How can a binder cover a surface where small nonpolar side chains lie among lysines and glutamates? It has to bury the greasy patches while leaving each charge with a partner or with water. That is the problem posed by this largely helical site on a host attachment protein from Gammaproteobacteria.

Target sequence, possibly a single domain: MNSAESLSQKSYWVVVADESRAIVYTRDTKRSSLSELFELENPVARQKTSSQISDRGGRSFDSHGQGRHTMTREKTDPKKHAAVAFAKEIAGKIAAAKHAGSCRDYSLVAAPRFLGVLRDALETAGHADALQTIDKDMVGQDTTAIETLLNKS

Starting minibinder, 68 residues: DDYAYYIFEFYLFIIFILYELVRRIVREYLRRGGDPERAYYFYYYMTDLLFELRLAIRRAYRRARRQQ

Every structure and binding outcome here is predicted, and none is measured. The binder meets the site with two helices. Target residues are marked as such, and all others belong to the binder. Each candidate is made from, and compared with, the best design so far.

## Candidate 1

Q: What do F16Y in helix 1 and F51L in helix 2 do?

A: Predicted affinity decreases sharply. F16 starts against target K93, and F51 against target K88, A121, T124 and A125. No reliable pose emerges for the variant. Leucine may be too small for that patch, but neither mutation is tested alone.

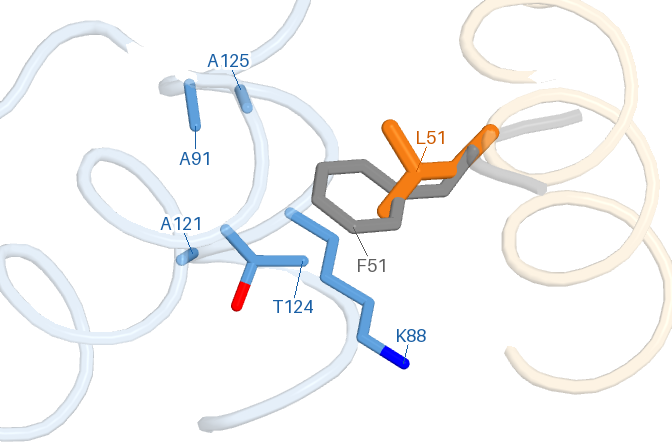
F51L is overlaid on the earlier pose near target K88, A121, T124 and A125, with the old side chain gray, the new orange and target residues blue. Only one of the repeated predictions is pictured each time, with dashes for its possible hydrogen bonds; the discussion ignores those that don't recur across predictions.

## Candidate 2

Q: How do F8Y, F16N and R27I, all in helix 1, fare?

A: They are predicted to be helpful, and all carry forward. Positions 8 and 16 still touch target H99 and K93, respectively. Unlike the arginine, I27 rests on target P43, and L30 now reaches target Q47. The added packing may contribute.

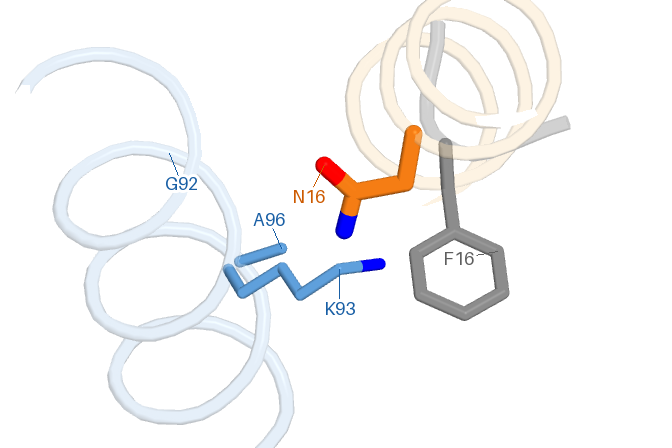
F16N is shown with target G92, K93 and A96.

## Candidate 3

Q: What about Y40W and L55A in helix 2?

A: The pair is computed to be unfavorable. W40 stays on target V44 and P78 and adds a hydrogen bond to the valine's backbone. Shortening L55 removes its contact with target T124, which may outweigh that gain.

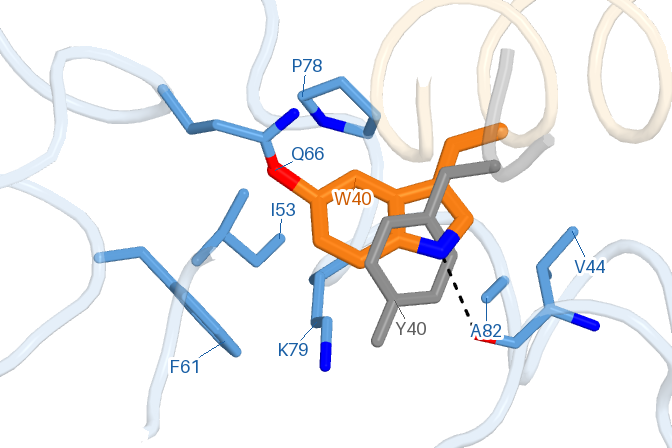
Y40W is shown with target V44, P78 and A82.

## Candidate 4

Q: What follows from L30E in helix 1 and D48H in helix 2?

A: They are predicted to be very harmful. L30 lay against target Q47, and D48 formed a salt bridge with target K88. Histidine cannot supply that negative charge, a plausible cost, though the variant's pose is too uncertain to interpret.

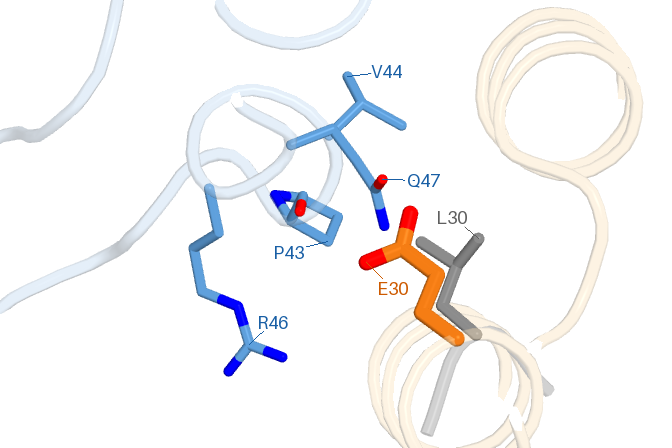
L30E appears beside target P43, V44, R46 and Q47.

## Candidate 5

Q: How does helix 2 take T47I and F51Y?

A: Predicted affinity is essentially unchanged, and neither is kept. I47 sits on target A85 as threonine did. Y51 hydrogen-bonds to the backbone of target A121 but leaves target A125, which L55 picks up. L30 loses target Q47, and these exchanges may cancel.

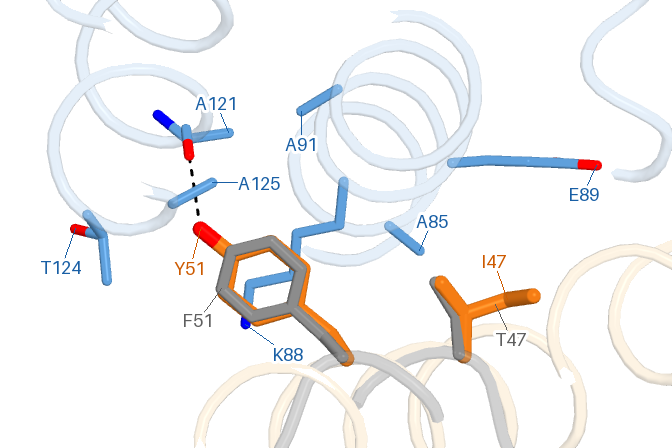
F51Y and T47I are shown with target A85, K88, A121 and T124.

## Candidate 6

Q: What happens with E9I in helix 1 and Y43Q in helix 2?

A: The result is computed to be strongly unfavorable. I9 retains target H99 and A100. Q43 keeps target V44 and A85 and hydrogen-bonds to target N42, but gives up tyrosine's packing against target P43 and F86 and its hydrogen bond to target E89. Losing the ring is the likelier cause, although Y5 also loses contacts with target H99.

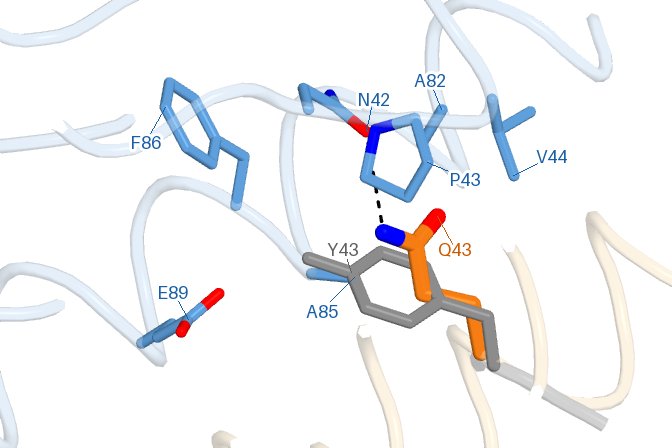
Y43Q appears among target N42, P43, V44, F86 and E89.

## Candidate 7

Q: What is the effect of L12M and E20R in helix 1?

A: Predicted affinity decreases greatly. L12 touched target A96 and H99, while E20 grazed target K93. Neither replacement holds a steady contact, and Y5 loses its hydrogen bonds to target H99, though Y40 gains contacts elsewhere. Methionine may fit less well, or arginine may be repelled by the lysine.

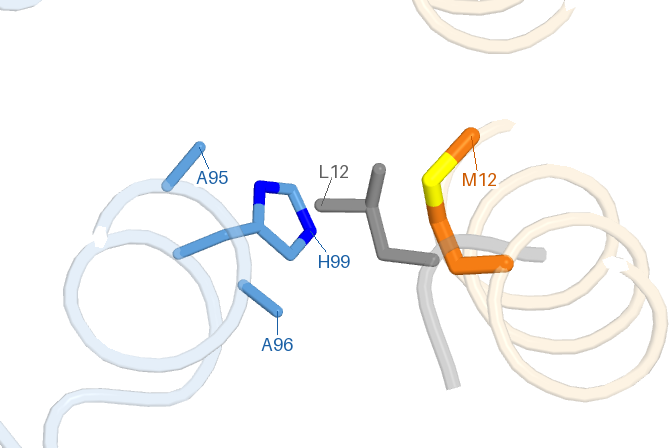
L12M is shown with target A95, A96 and H99.

## Candidate 8

Q: What comes of R23K in helix 1, with Y45W and R54W in helix 2?

A: Together they are predicted to be very harmful. K23 preserves the salt bridge to target E89 and the hydrogen bond to target E41's backbone, but loses target L40. Position 45 remains unengaged, and W54 settles on target G92, which arginine only brushed. Its bulk might explain why Y5 loses hydrogen bonds to target H99 and L12 leaves target A96.

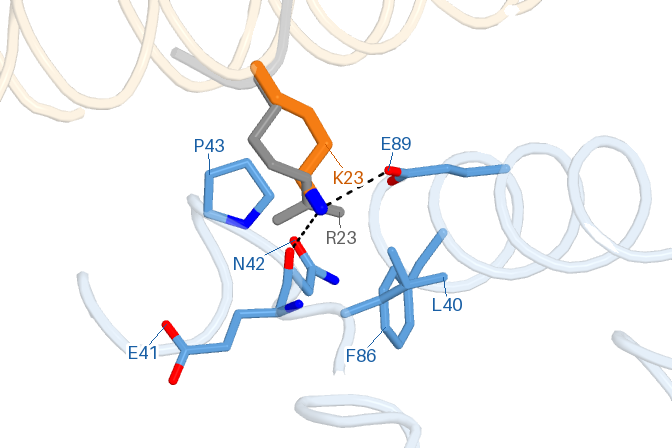
R23K appears with target L40, E41 and E89.

## Candidate 9

Q: What do R38P and L55K do in helix 2?

A: They are predicted to be harmless, but are not adopted. Position 38 has no steady target contact either way. K55 still lies on target T124, suggesting that lysine's hydrocarbon stem can stand in for leucine.

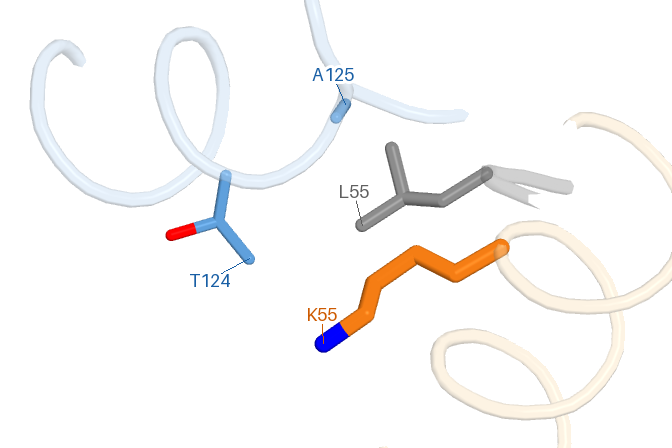
L55K is shown beside target T124 and A125.

## Candidate 10

Q: And L55A with R58L, in the same helix?

A: Predicted affinity decreases. A55 loses target T124, and L58 loses arginine's light touch on target A125 and G126. Y5 and Y61 also lose contacts with target H99. Both candidates with L55A decline, hinting that position 55 needs reach.

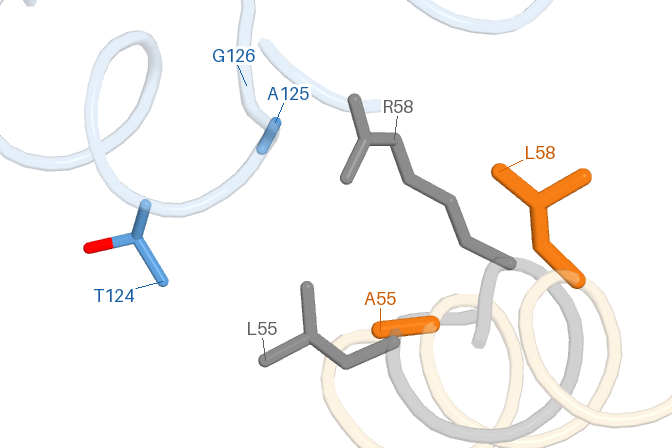
L55A and R58L appear with target T124, A125 and G126.

## Candidate 11

Q: What if E9K in helix 1 accompanies F51Y in helix 2?

A: This is computed to be highly unfavorable. E9 lay on target H99 and A100, and F51 on the patch around target A121, but the variant has no dependable pose. Because F51Y is tolerated in candidate 5, suspicion falls on the charge reversal at position 9.

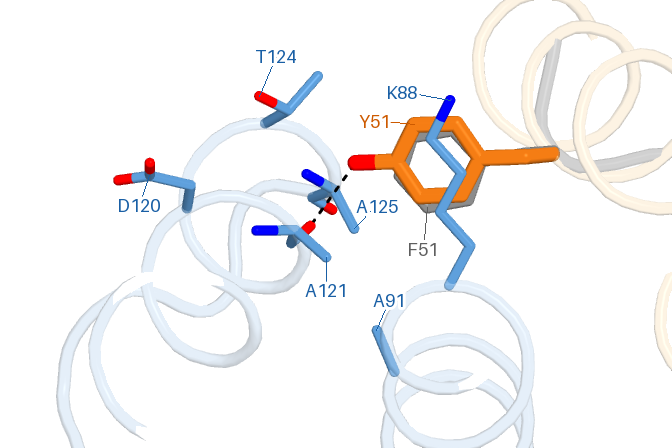
F51Y is shown with target K88, D120, A121 and T124.

## Candidate 12

Q: How does R23L in helix 1 combine with Y40R and R58Q in helix 2?

A: Predicted affinity decreases steeply. No trustworthy pose remains. Leucine cannot reproduce R23's salt bridge to target E89, and R40 removes the ring that covered target V44 and P78. Either could matter more than R58's faint contact near target A125.

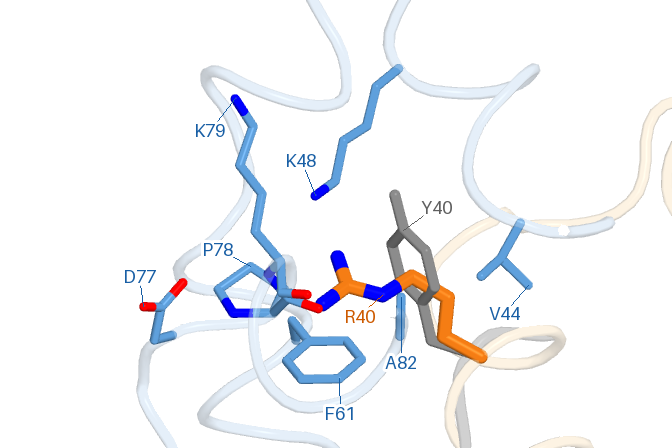
Y40R is overlaid on the earlier pose near target V44, P78 and K79.

## Candidate 13

Q: What about Y8Q and E9Y in helix 1, plus Y45D in helix 2?

A: The set is predicted to be harmful. Q8 keeps target H99, whereas Y9 leaves it and retains only target A100. Position 45 still has no steady partner. The binder shifts, and Y5 loses a backbone hydrogen bond to target H99, so the cause is hard to localize.

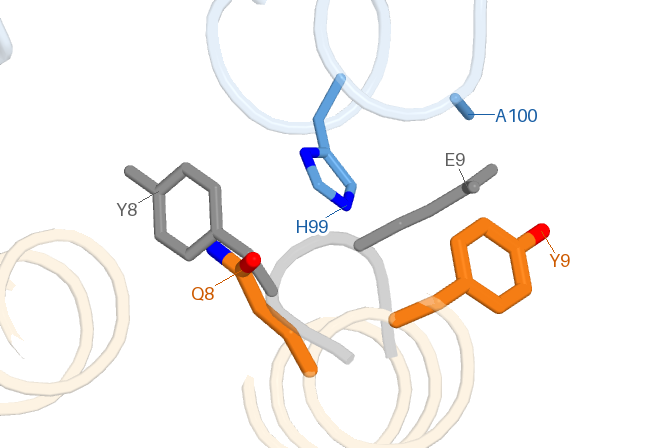
E9Y and Y8Q appear beside target H99 and A100.

## Candidate 14

Q: What do R58K and Y61W do, late in helix 2?

A: They are computed to be unfavorable. K58 turns a glancing contact into a hydrogen bond to the backbone of target A125. However, position 61 loses target H99, Y5 loses its hydrogen bonds there, and L12 leaves target A96. The larger ring may disturb this cluster.

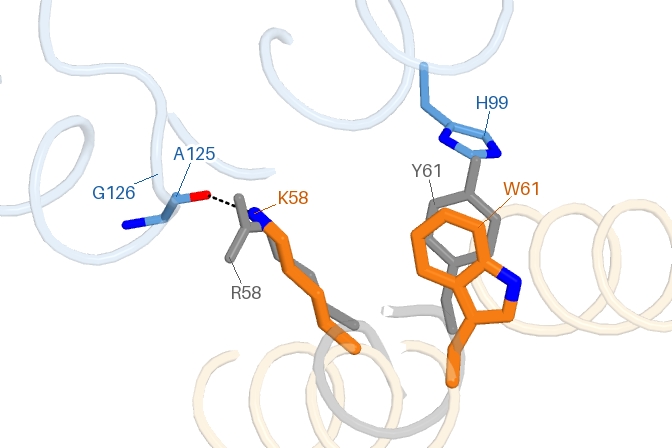
R58K and Y61W are shown with target H99, A125 and G126.

## Candidate 15

Q: What happens with Y19M in helix 1 and F51W in helix 2?

A: Predicted affinity increases greatly, making this the best design so far. M19 touches target E89 as tyrosine did. W51 keeps all of phenylalanine's partners and adds target A91. R58 gains packing and a hydrogen bond at target A125, while I27 leaves target P43. The broader ring plausibly fills the alanine-rich patch better, though M19 may contribute too.

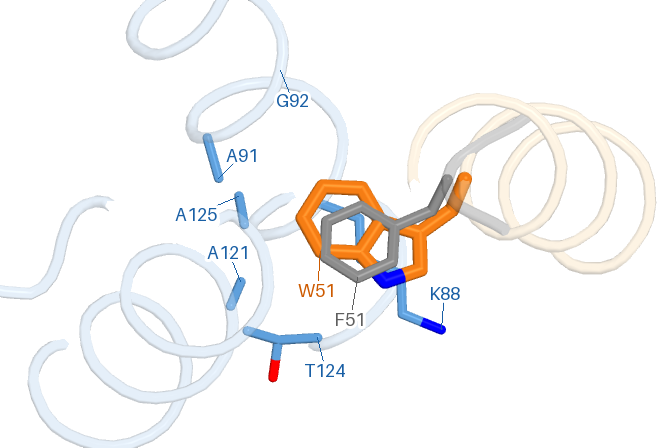
F51W appears among target K88, A91, A121, T124 and A125.

## Candidate 16

Q: How do E9Y in helix 1 and P36R in helix 2 fare?

A: The pair is predicted to be harmful. Y9 keeps target H99 but loses target A100. R36 trades proline's contact with target Q47 for slight ones near target P43, V44 and R46. Y5 loses a hydrogen bond and L12 leaves target A96, suggesting loosening at both ends of the site.

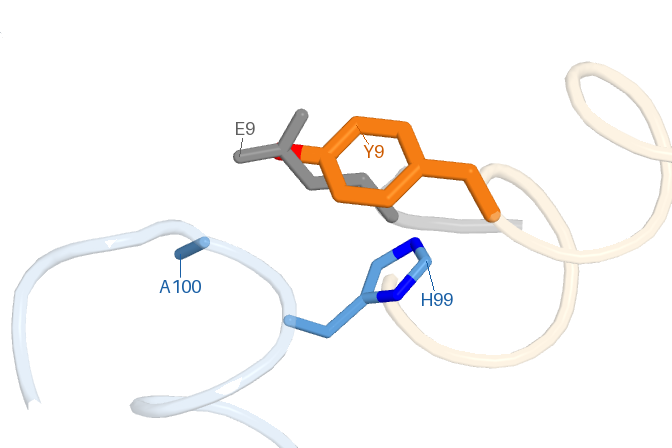
E9Y is shown with target H99 and A100.

## Candidate 17

Q: What follows from E20Q in helix 1 and R54M in helix 2?

A: They are computed to be favorable, and both are kept. In the best design so far, E20 pairs with target K93 but lies near target E89. Neutral Q20 only skims both, perhaps relieving repulsion. M54 gives up arginine's hydrogen bond to the backbone of target G92, and N16 now bonds to the backbones of target G92 and K93. That may also offset R23's loss of target L40 and E41.

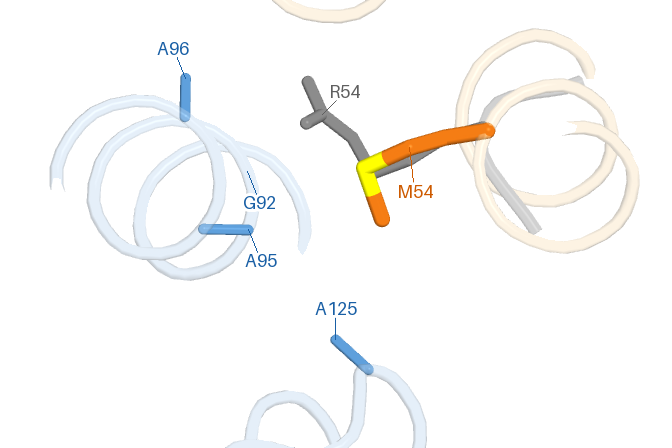
R54M appears beside target G92, A95, A96 and A125.

## The resulting design

Candidate 17 is the overall best, with predicted affinity far above that of the start. It carries F8Y, F16N, Y19M, E20Q, R27I, F51W and R54M.

Final sequence: DDYAYYIYEFYLFIINILMQLVRRIVIEYLRRGGDPERAYYFYYYMTDLLWELMLAIRRAYRRARRQQ

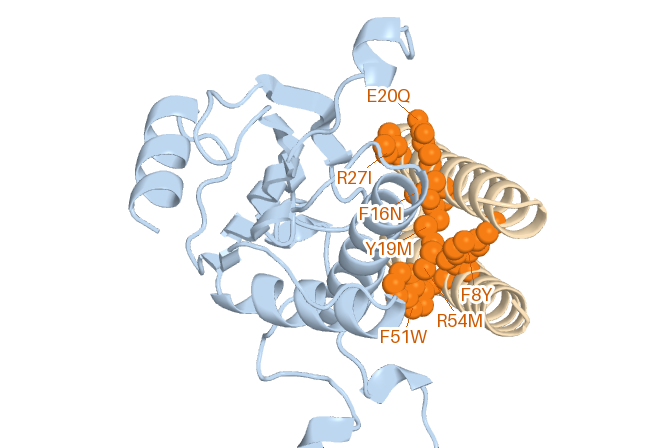
The final complex shows the target in pale blue and the binder in pale orange, with side chains that differ from the start as orange spheres.

Because the mutations come in groups, each position's needs are inferred. On helix 2, the predictions favor tryptophan at 51 over the target's alanine patch, Y43 between target P43, F86 and E89, and an aromatic at 40 on target V44 and P78. Position 55 seems to need enough length to reach target T124.

They also favor matched charges, with R23 facing target E89 and D48 facing target K88, and neutral amides at 16 and 20. Around target H99, they favor keeping Y5, Y8, E9, L12 and Y61 in place. The changes to avoid, on these predictions, are removing the rings at 40, 43 or 51, trimming 55 to alanine, placing positive charge at 9 or 20, and loosening the cluster around target H99.